Substitutions in a minibinder against a putative gamma-glutamylcyclotransferase

The target is a putative gamma-glutamylcyclotransferase.

Target sequence: MEQLFSYGTLRSKEVQMRLFNKTLTSTPDQLLGYKLKSLKIEEEFGMADYVVVVPSDNHEDTIHGVVFNVTTEDLAKVDLFESNAYRRVSVKLNSGITAWVYMES

Starting binder sequence: RRFLRGAKTRKERKRRINFYAKRLLLLGQVEEFEKFAGIDTDALSDEELSRLLAEAYDAARAAKEAQ

The predicted pose of the binder on its target:
């Protein structure tokens, strides 16, 4: 089993069902020393928010998210889901666990 | 067309492609999503990618109307 930290759309049960054919259990956690940068994307029906994880100069900056307990097969599907913009890196979360997080390549 | 409008850097371009590909999955268009998940987007021009995205969303709309 692997640990995956998510702050985005993967938390949607609908996305989980379509990607994994199951829902995942999650536990709240935090990633320290990073921050979310919000960007606007023009879409067909207006503007949408898109967030990216960036390192922060302030080690007290925190991203709040959840940890999924996932199989290696599930993780391969998340690689596919993130493949155009992100690659996964290993980080230590505020709880002390080591988890994967997707960051811009 | 509008999918890559305003994407001035390679990173912004990739963010947009990822956003629209994931949205296809959220709209229930798994087949269309999978097409984009396997593409080397660095090998295609903005015009080519915009056309592919437009085609995918047109297909998604047509499939929904057929239901």
């Amino acid at each position: 089993m692997e640990q995956l930290f998510s702050y985005g759309t993967l938390r949607s049960k609908e996305v989980q069902m379509r990607l994994f054919n199951k829902t995942l259990t999650s536990t709240p956690d935090q990633l320290l020393g990073y921050k979310l940068k919000s960007l606007k994307i023009e879409e067909e029906f207006g503007m949408a928010d898109y967030v990216v994880v960036v390192p922060s100069d302030n080690h007290e900056d925190t991203i709040h998210g959840v940890v999924f307990n996932v199989t290696t097969e599930d993780l391969a599907k998340v690689d596919l889901f993130e493949s155009n913009a992100y690659r996964r890196v290993s980080v230590k979360l505020n709880s002390g666990i080591t988890a994967w997080v997707y960051m811009e390549s | 067309r509008r999918f890559l409008r305003g994407a001035k850097t390679r990173k912004e371009r990739k963010r947009r492609i990822n956003f629209y590909a994931k949205r296809l999955l959220l709209l229930g268009q798994v087949e269309e999503f999978e097409k984009f998940a396997g593409i080397d987007t660095d090998a295609l021009s903005d015009e080519e990618l915009s056309r592919l995205l437009a085609e995918a969303y047109d297909a998604a709309r047509a499939a929904k109307e057929a239901q």

All structures and outcomes here are computed predictions, and none has been checked by experiment.

The first mutant tries L to V at position 27, and predicted binding holds steady. Both side chains only graze target R18, so shortening this one probably costs little. L27 stays.

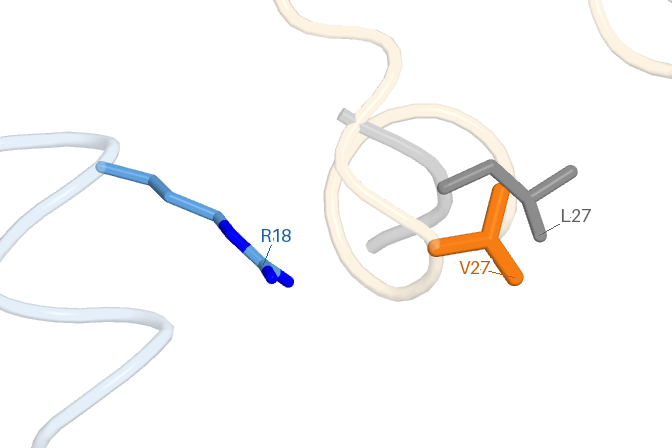
L to V at position 27 beside target R18, with the old side chain gray, the new one orange and the target residue blue. Dashes in these pictures mark polar contacts in a single prediction; the text follows the consensus of the predictions, so the two can differ.

Consider R to K at position 15 with F to Y at position 19, which improves modelled binding. K15 keeps the salt bridge to target E104 and trades packing on target Y50 for Y86, though it sits near the like charge of target K37. Y19 still lies against target I41 and Y50 and adds a hydrogen bond to target E43, something a phenylalanine ring has no hydroxyl to offer. Either substitution could be responsible, and both are carried forward.

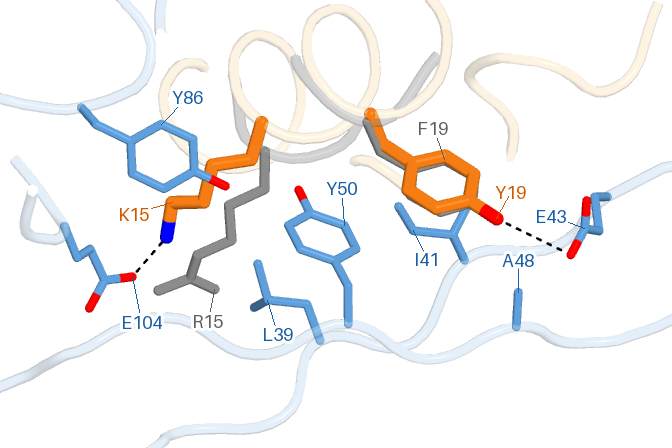
R to K at position 15 and F to Y at position 19, with target I41, E43, Y50, Y86 and E104.

With R to Y at position 2, predicted engagement with the target remains steady. This loop residue exchanges a salt bridge to target E42 for packing along target E42, E43 and E44. The two interactions may be of similar worth, and R2 is retained.

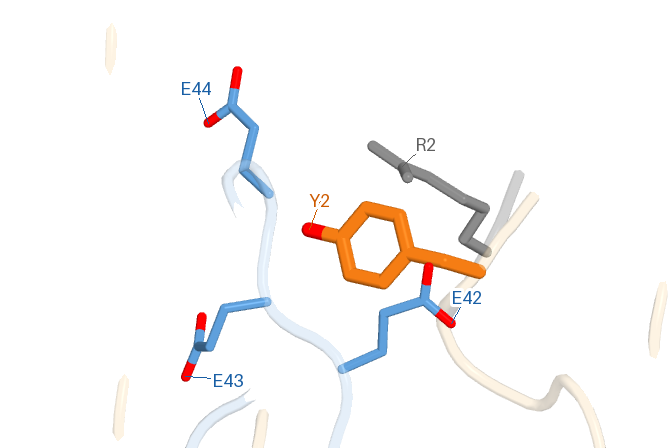
R to Y at position 2, with target E42, E43 and E44.

Y to F at position 19 with A to L at position 37 is expected to leave the binder holding less tightly. The mutant has no reliable modelled placement, so its new contacts are unknown. Removing the hydroxyl forfeits the bond to target E43, while leucine may crowd the spot where alanine meets target L80. The effects cannot be separated, and neither substitution is kept.

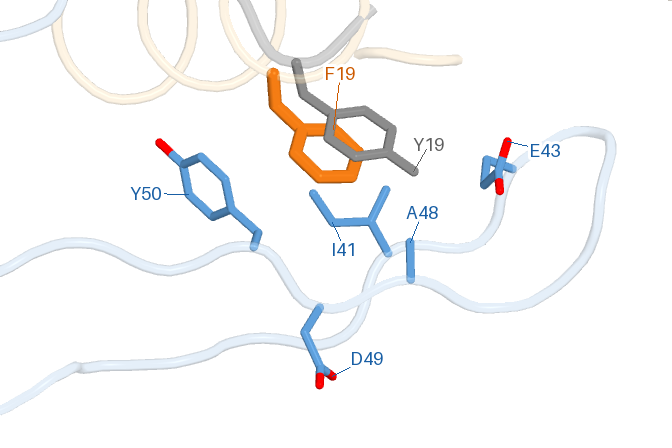
Y to F at position 19, with target I41, E43, A48 and Y50.

After L to F at position 26, the computed interaction is undisturbed. Either residue rests on target V15 and hydrogen bonds through its backbone to target R18. The larger ring finds no new partner, and L26 stays.

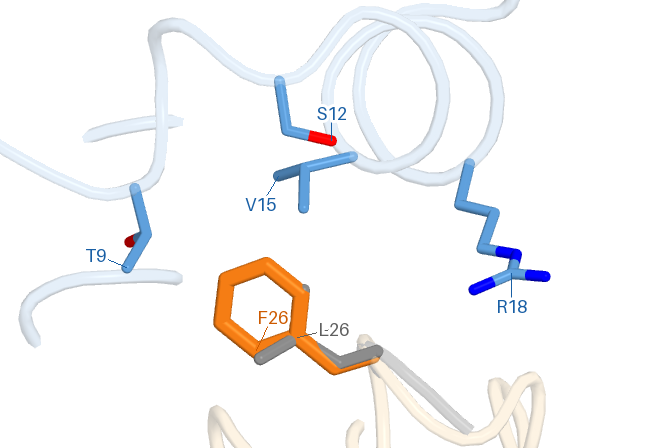
L to F at position 26, with target V15 and R18.

Under K to E at position 22, predicted affinity falls sharply. K22, on the first helix, lies against target F81 and forms a salt bridge with target E82. The mutant cannot be placed with confidence, but glutamate would plausibly turn that attraction into repulsion. The lysine is kept.

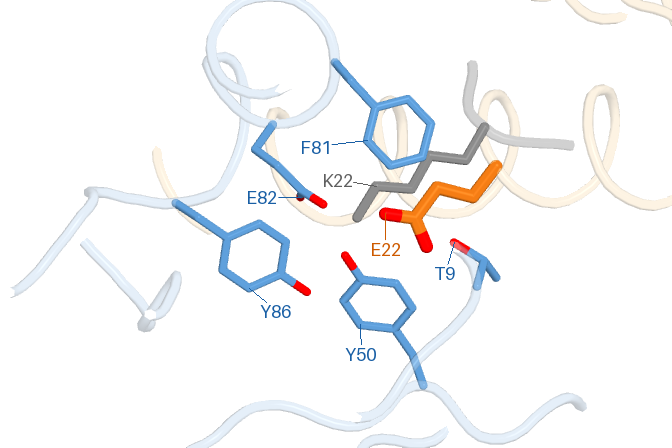
K to E at position 22, with target Y50, F81, E82 and Y86.

The next mutant tries R to K at position 2 with Y to R at position 20, and modelled binding drops. In the best design so far, R2 pairs with target E42, while Y20 touches target I41 and hydrogen bonds to the backbone of target E42. No dependable complex emerges for the mutant. Since position 2 tolerates tyrosine, losing the ring at 20 is the likelier cause, though it is not isolated. Both substitutions are dropped.

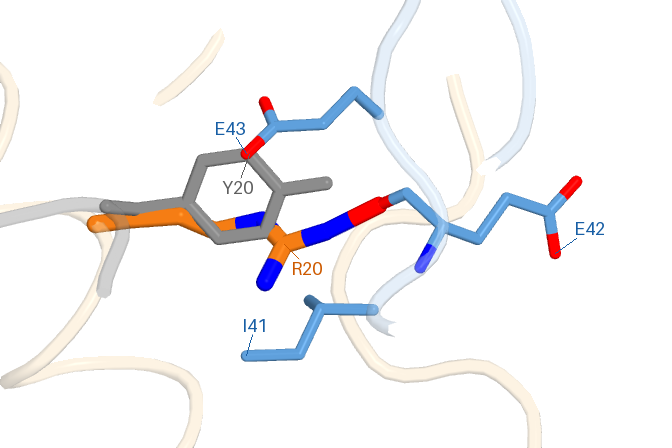
Y to R at position 20, with target I41, E42 and E43.

Consider N to Q at position 18 with L to A at position 26, which leaves predicted binding about the same. Binder N18 hydrogen bonds to target S83 and the backbone of target F81 and E82. The longer glutamine reaches target N84 and the backbone of target L80 and F81, so an amide appears useful at either length. A26 loses contact with target V15 but preserves the backbone bond to target R18. Neither is adopted.

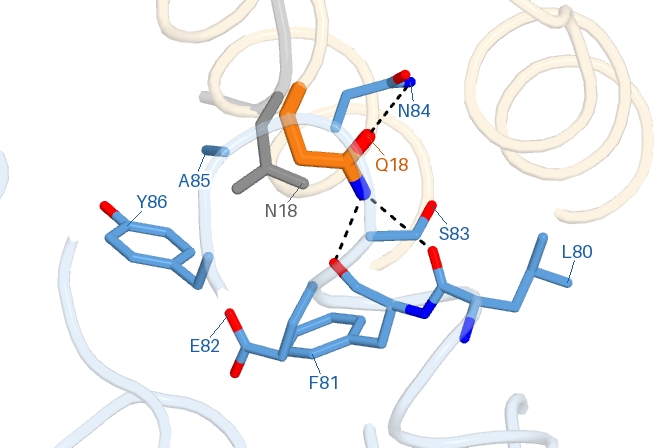
N to Q at position 18, with the target stretch from L80 to Y86.

With K to F at position 15 and Y to F at position 20, computed engagement remains steady. F15 gives up the salt bridge but packs against target Y50, A85, Y86 and E104. F20 loses the bond to target E42 while touching target I41 and E43. Added packing may offset the lost polar contacts, and the best design so far is unchanged.

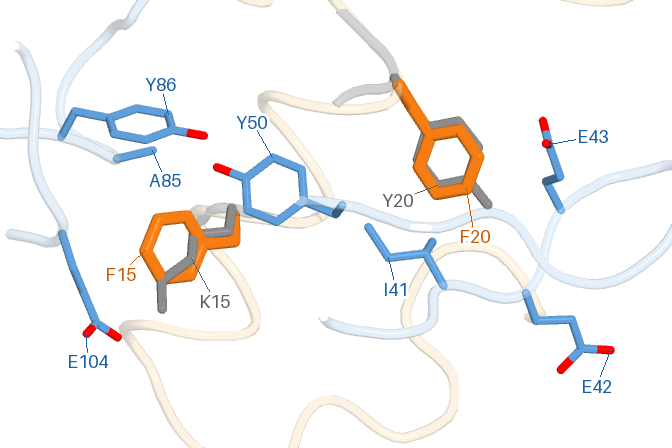
K to F at position 15 and Y to F at position 20, with target I41, E43, Y50, Y86 and E104.

K to T at position 15 is expected to leave the binder holding about as tightly. The short threonine touches only target Y50, losing both the salt bridge to target E104 and the unfavorable approach to target K37. These may cancel, or the bridge may contribute little. K15 stays.

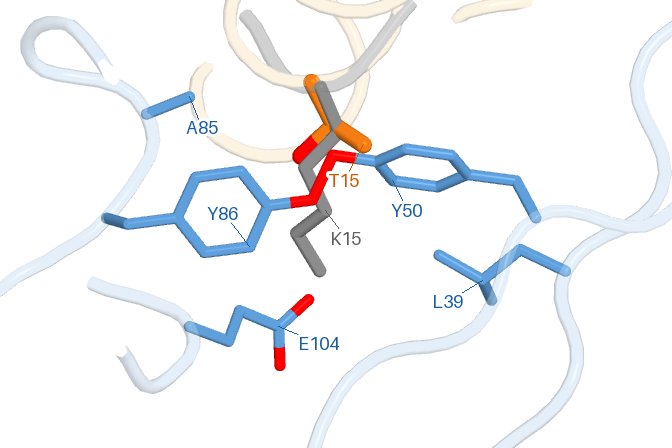
K to T at position 15, with target L39, Y50, Y86 and E104.

Due to K to R at position 15 with K to A at position 22, the predicted interaction is undermined. No bound arrangement is trustworthy enough to inspect. Arginine pairs with target E104 in the starting design, whereas alanine cannot replace the bridge from K22 to target E82. Given the tolerance of position 15, suspicion falls mainly on position 22. Neither substitution is kept.

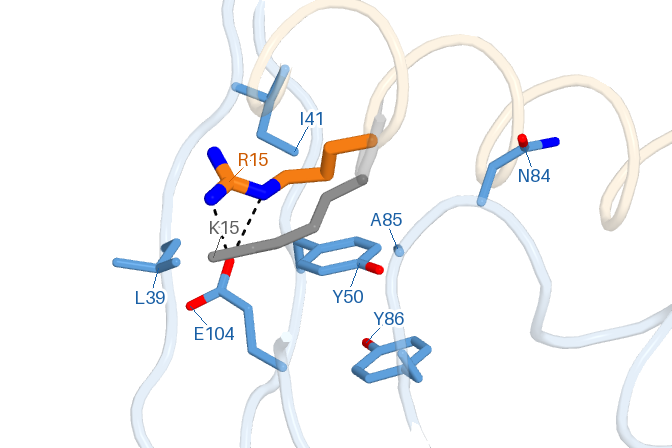
K to R at position 15, with target L39, Y50, Y86 and E104.

Under A to V at position 7 with E to A at position 65, modelled affinity moves upward. Position 7 is in a loop and 65 in the third helix, and neither touches the target steadily before or after, so their contacts do not explain the gain. Binder R2 gains a salt bridge to target E44, and removing a negative charge might suit that acidic loop. Both substitutions are carried forward.

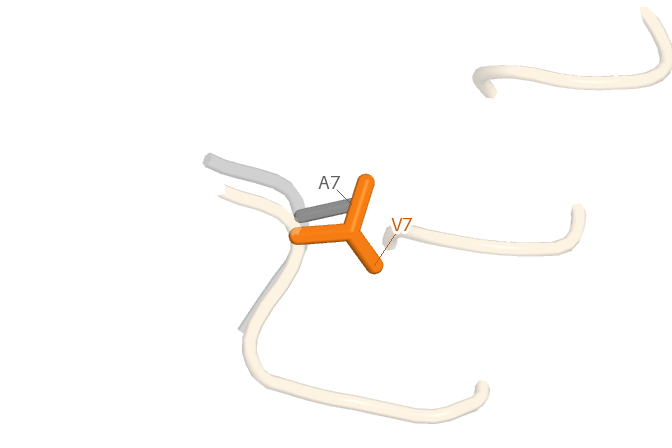
A to V at position 7, with no target residue near enough to draw.

The next mutant tries K to L at position 14 with F to I at position 33, and predicted binding drops steeply. K14 lies against target N84 and A85, and F33, on the second helix, meets target F81. The mutant's placement is too uncertain to give contacts. Leucine may suit the polar asparagine poorly, and isoleucine may lack the ring's reach, but the blame cannot be divided. Both are discarded.

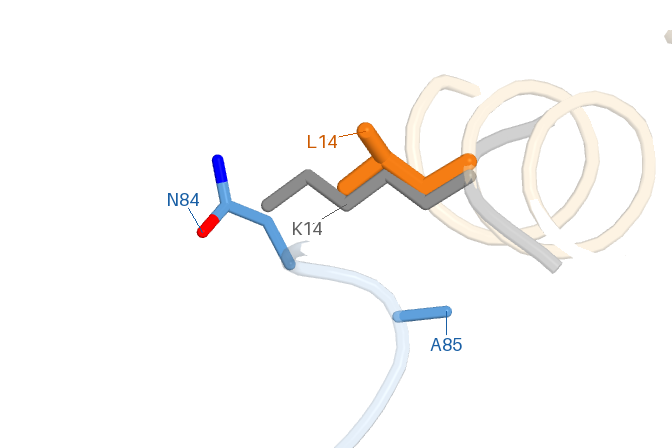
K to L at position 14, with target N84 and A85.

Consider G to R at position 38, which improves computed binding. Glycine makes no steady contact, whereas arginine reaches from the second helix to rest on target L80. That packing may help, as may replacing a flexible residue with one that favors a helix. Elsewhere, binder F3 settles against target E42, E43 and E44, while some contacts disappear, including the bridge from R2 to target E44. R38 joins the best design so far.

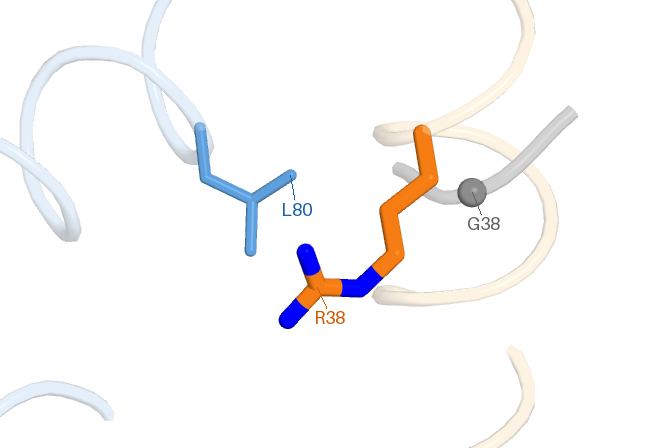
G to R at position 38, with target L80.

With F to M at position 33, predicted engagement fades. The ring now spans target L19, L80 and F81, but methionine touches only target F81, and binder F3 also loses its contacts. A broad, rigid ring seems to cover this hydrophobic patch better than a slim, flexible chain. F33 stays.

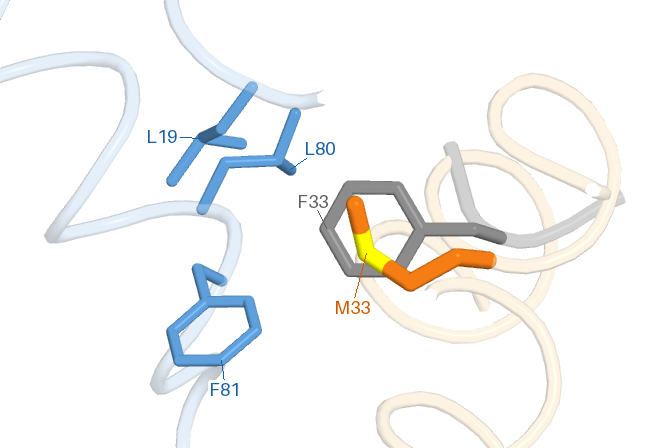
F to M at position 33, with target L19, L80 and F81.

L to E at position 26 is expected to leave the binder holding more tightly. Packing on target V15 is lost, but the backbones of E26 and L25 regain hydrogen bonds to target R18, and L25 meets target L19. Since phenylalanine and, in a double mutant, alanine bring no gain here, a negative charge near target R18 may be what helps, although no salt bridge is seen. Binder Y19 loses its bond to target E43, suggesting that bond is dispensable. E26 is kept.

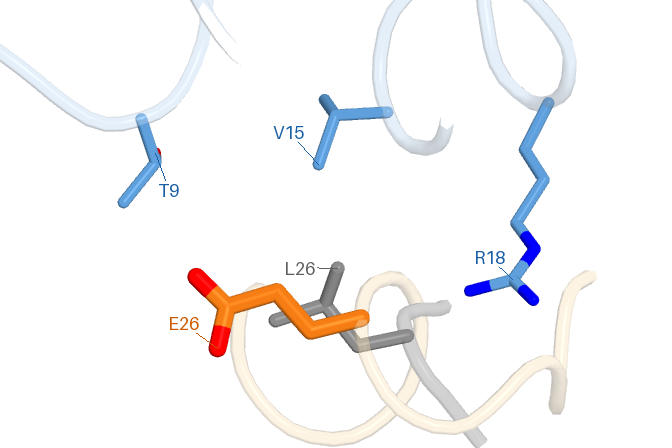
L to E at position 26, with target T9, V15 and R18.

This mutant is the best overall and is predicted to bind far better than the start. It carries V7, K15, Y19, E26, R38 and A65.

Final binder sequence: RRFLRGVKTRKERKKRINYYAKRLLELGQVEEFEKFARIDTDALSDEELSRLLAEAYDAARAAKAAQ

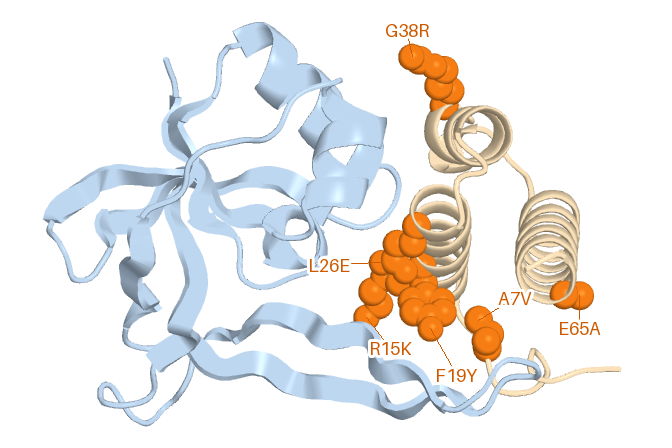
The whole final complex, with the target pale blue, the binder pale orange and the side chains that differ from the start as orange spheres.

The predictions favor a binder whose first two helices grip the target stretch from L80 to Y86. The clearest preferences are lysine at position 22, opposite target E82, and phenylalanine at 33, across target L19, L80 and F81. Around them, the favored design has an amide at 18 bonding to target backbone, leucine at 25 against target F81, and aromatic rings at 19 and 20 along the target region from I41 to Y50. Arginine at 38 and glutamate at 26 each improve predicted binding on their own, while V7 with A65, and K15 with Y19, are supported only as pairs. Positions 2, 15 and 27 accept some variety.

The predictions argue most clearly against a negative charge at 22 and against giving up the ring at 33. Leucine at 14 or 37, arginine at 20 and alanine at 22 also deserve caution, though each appears only alongside another substitution.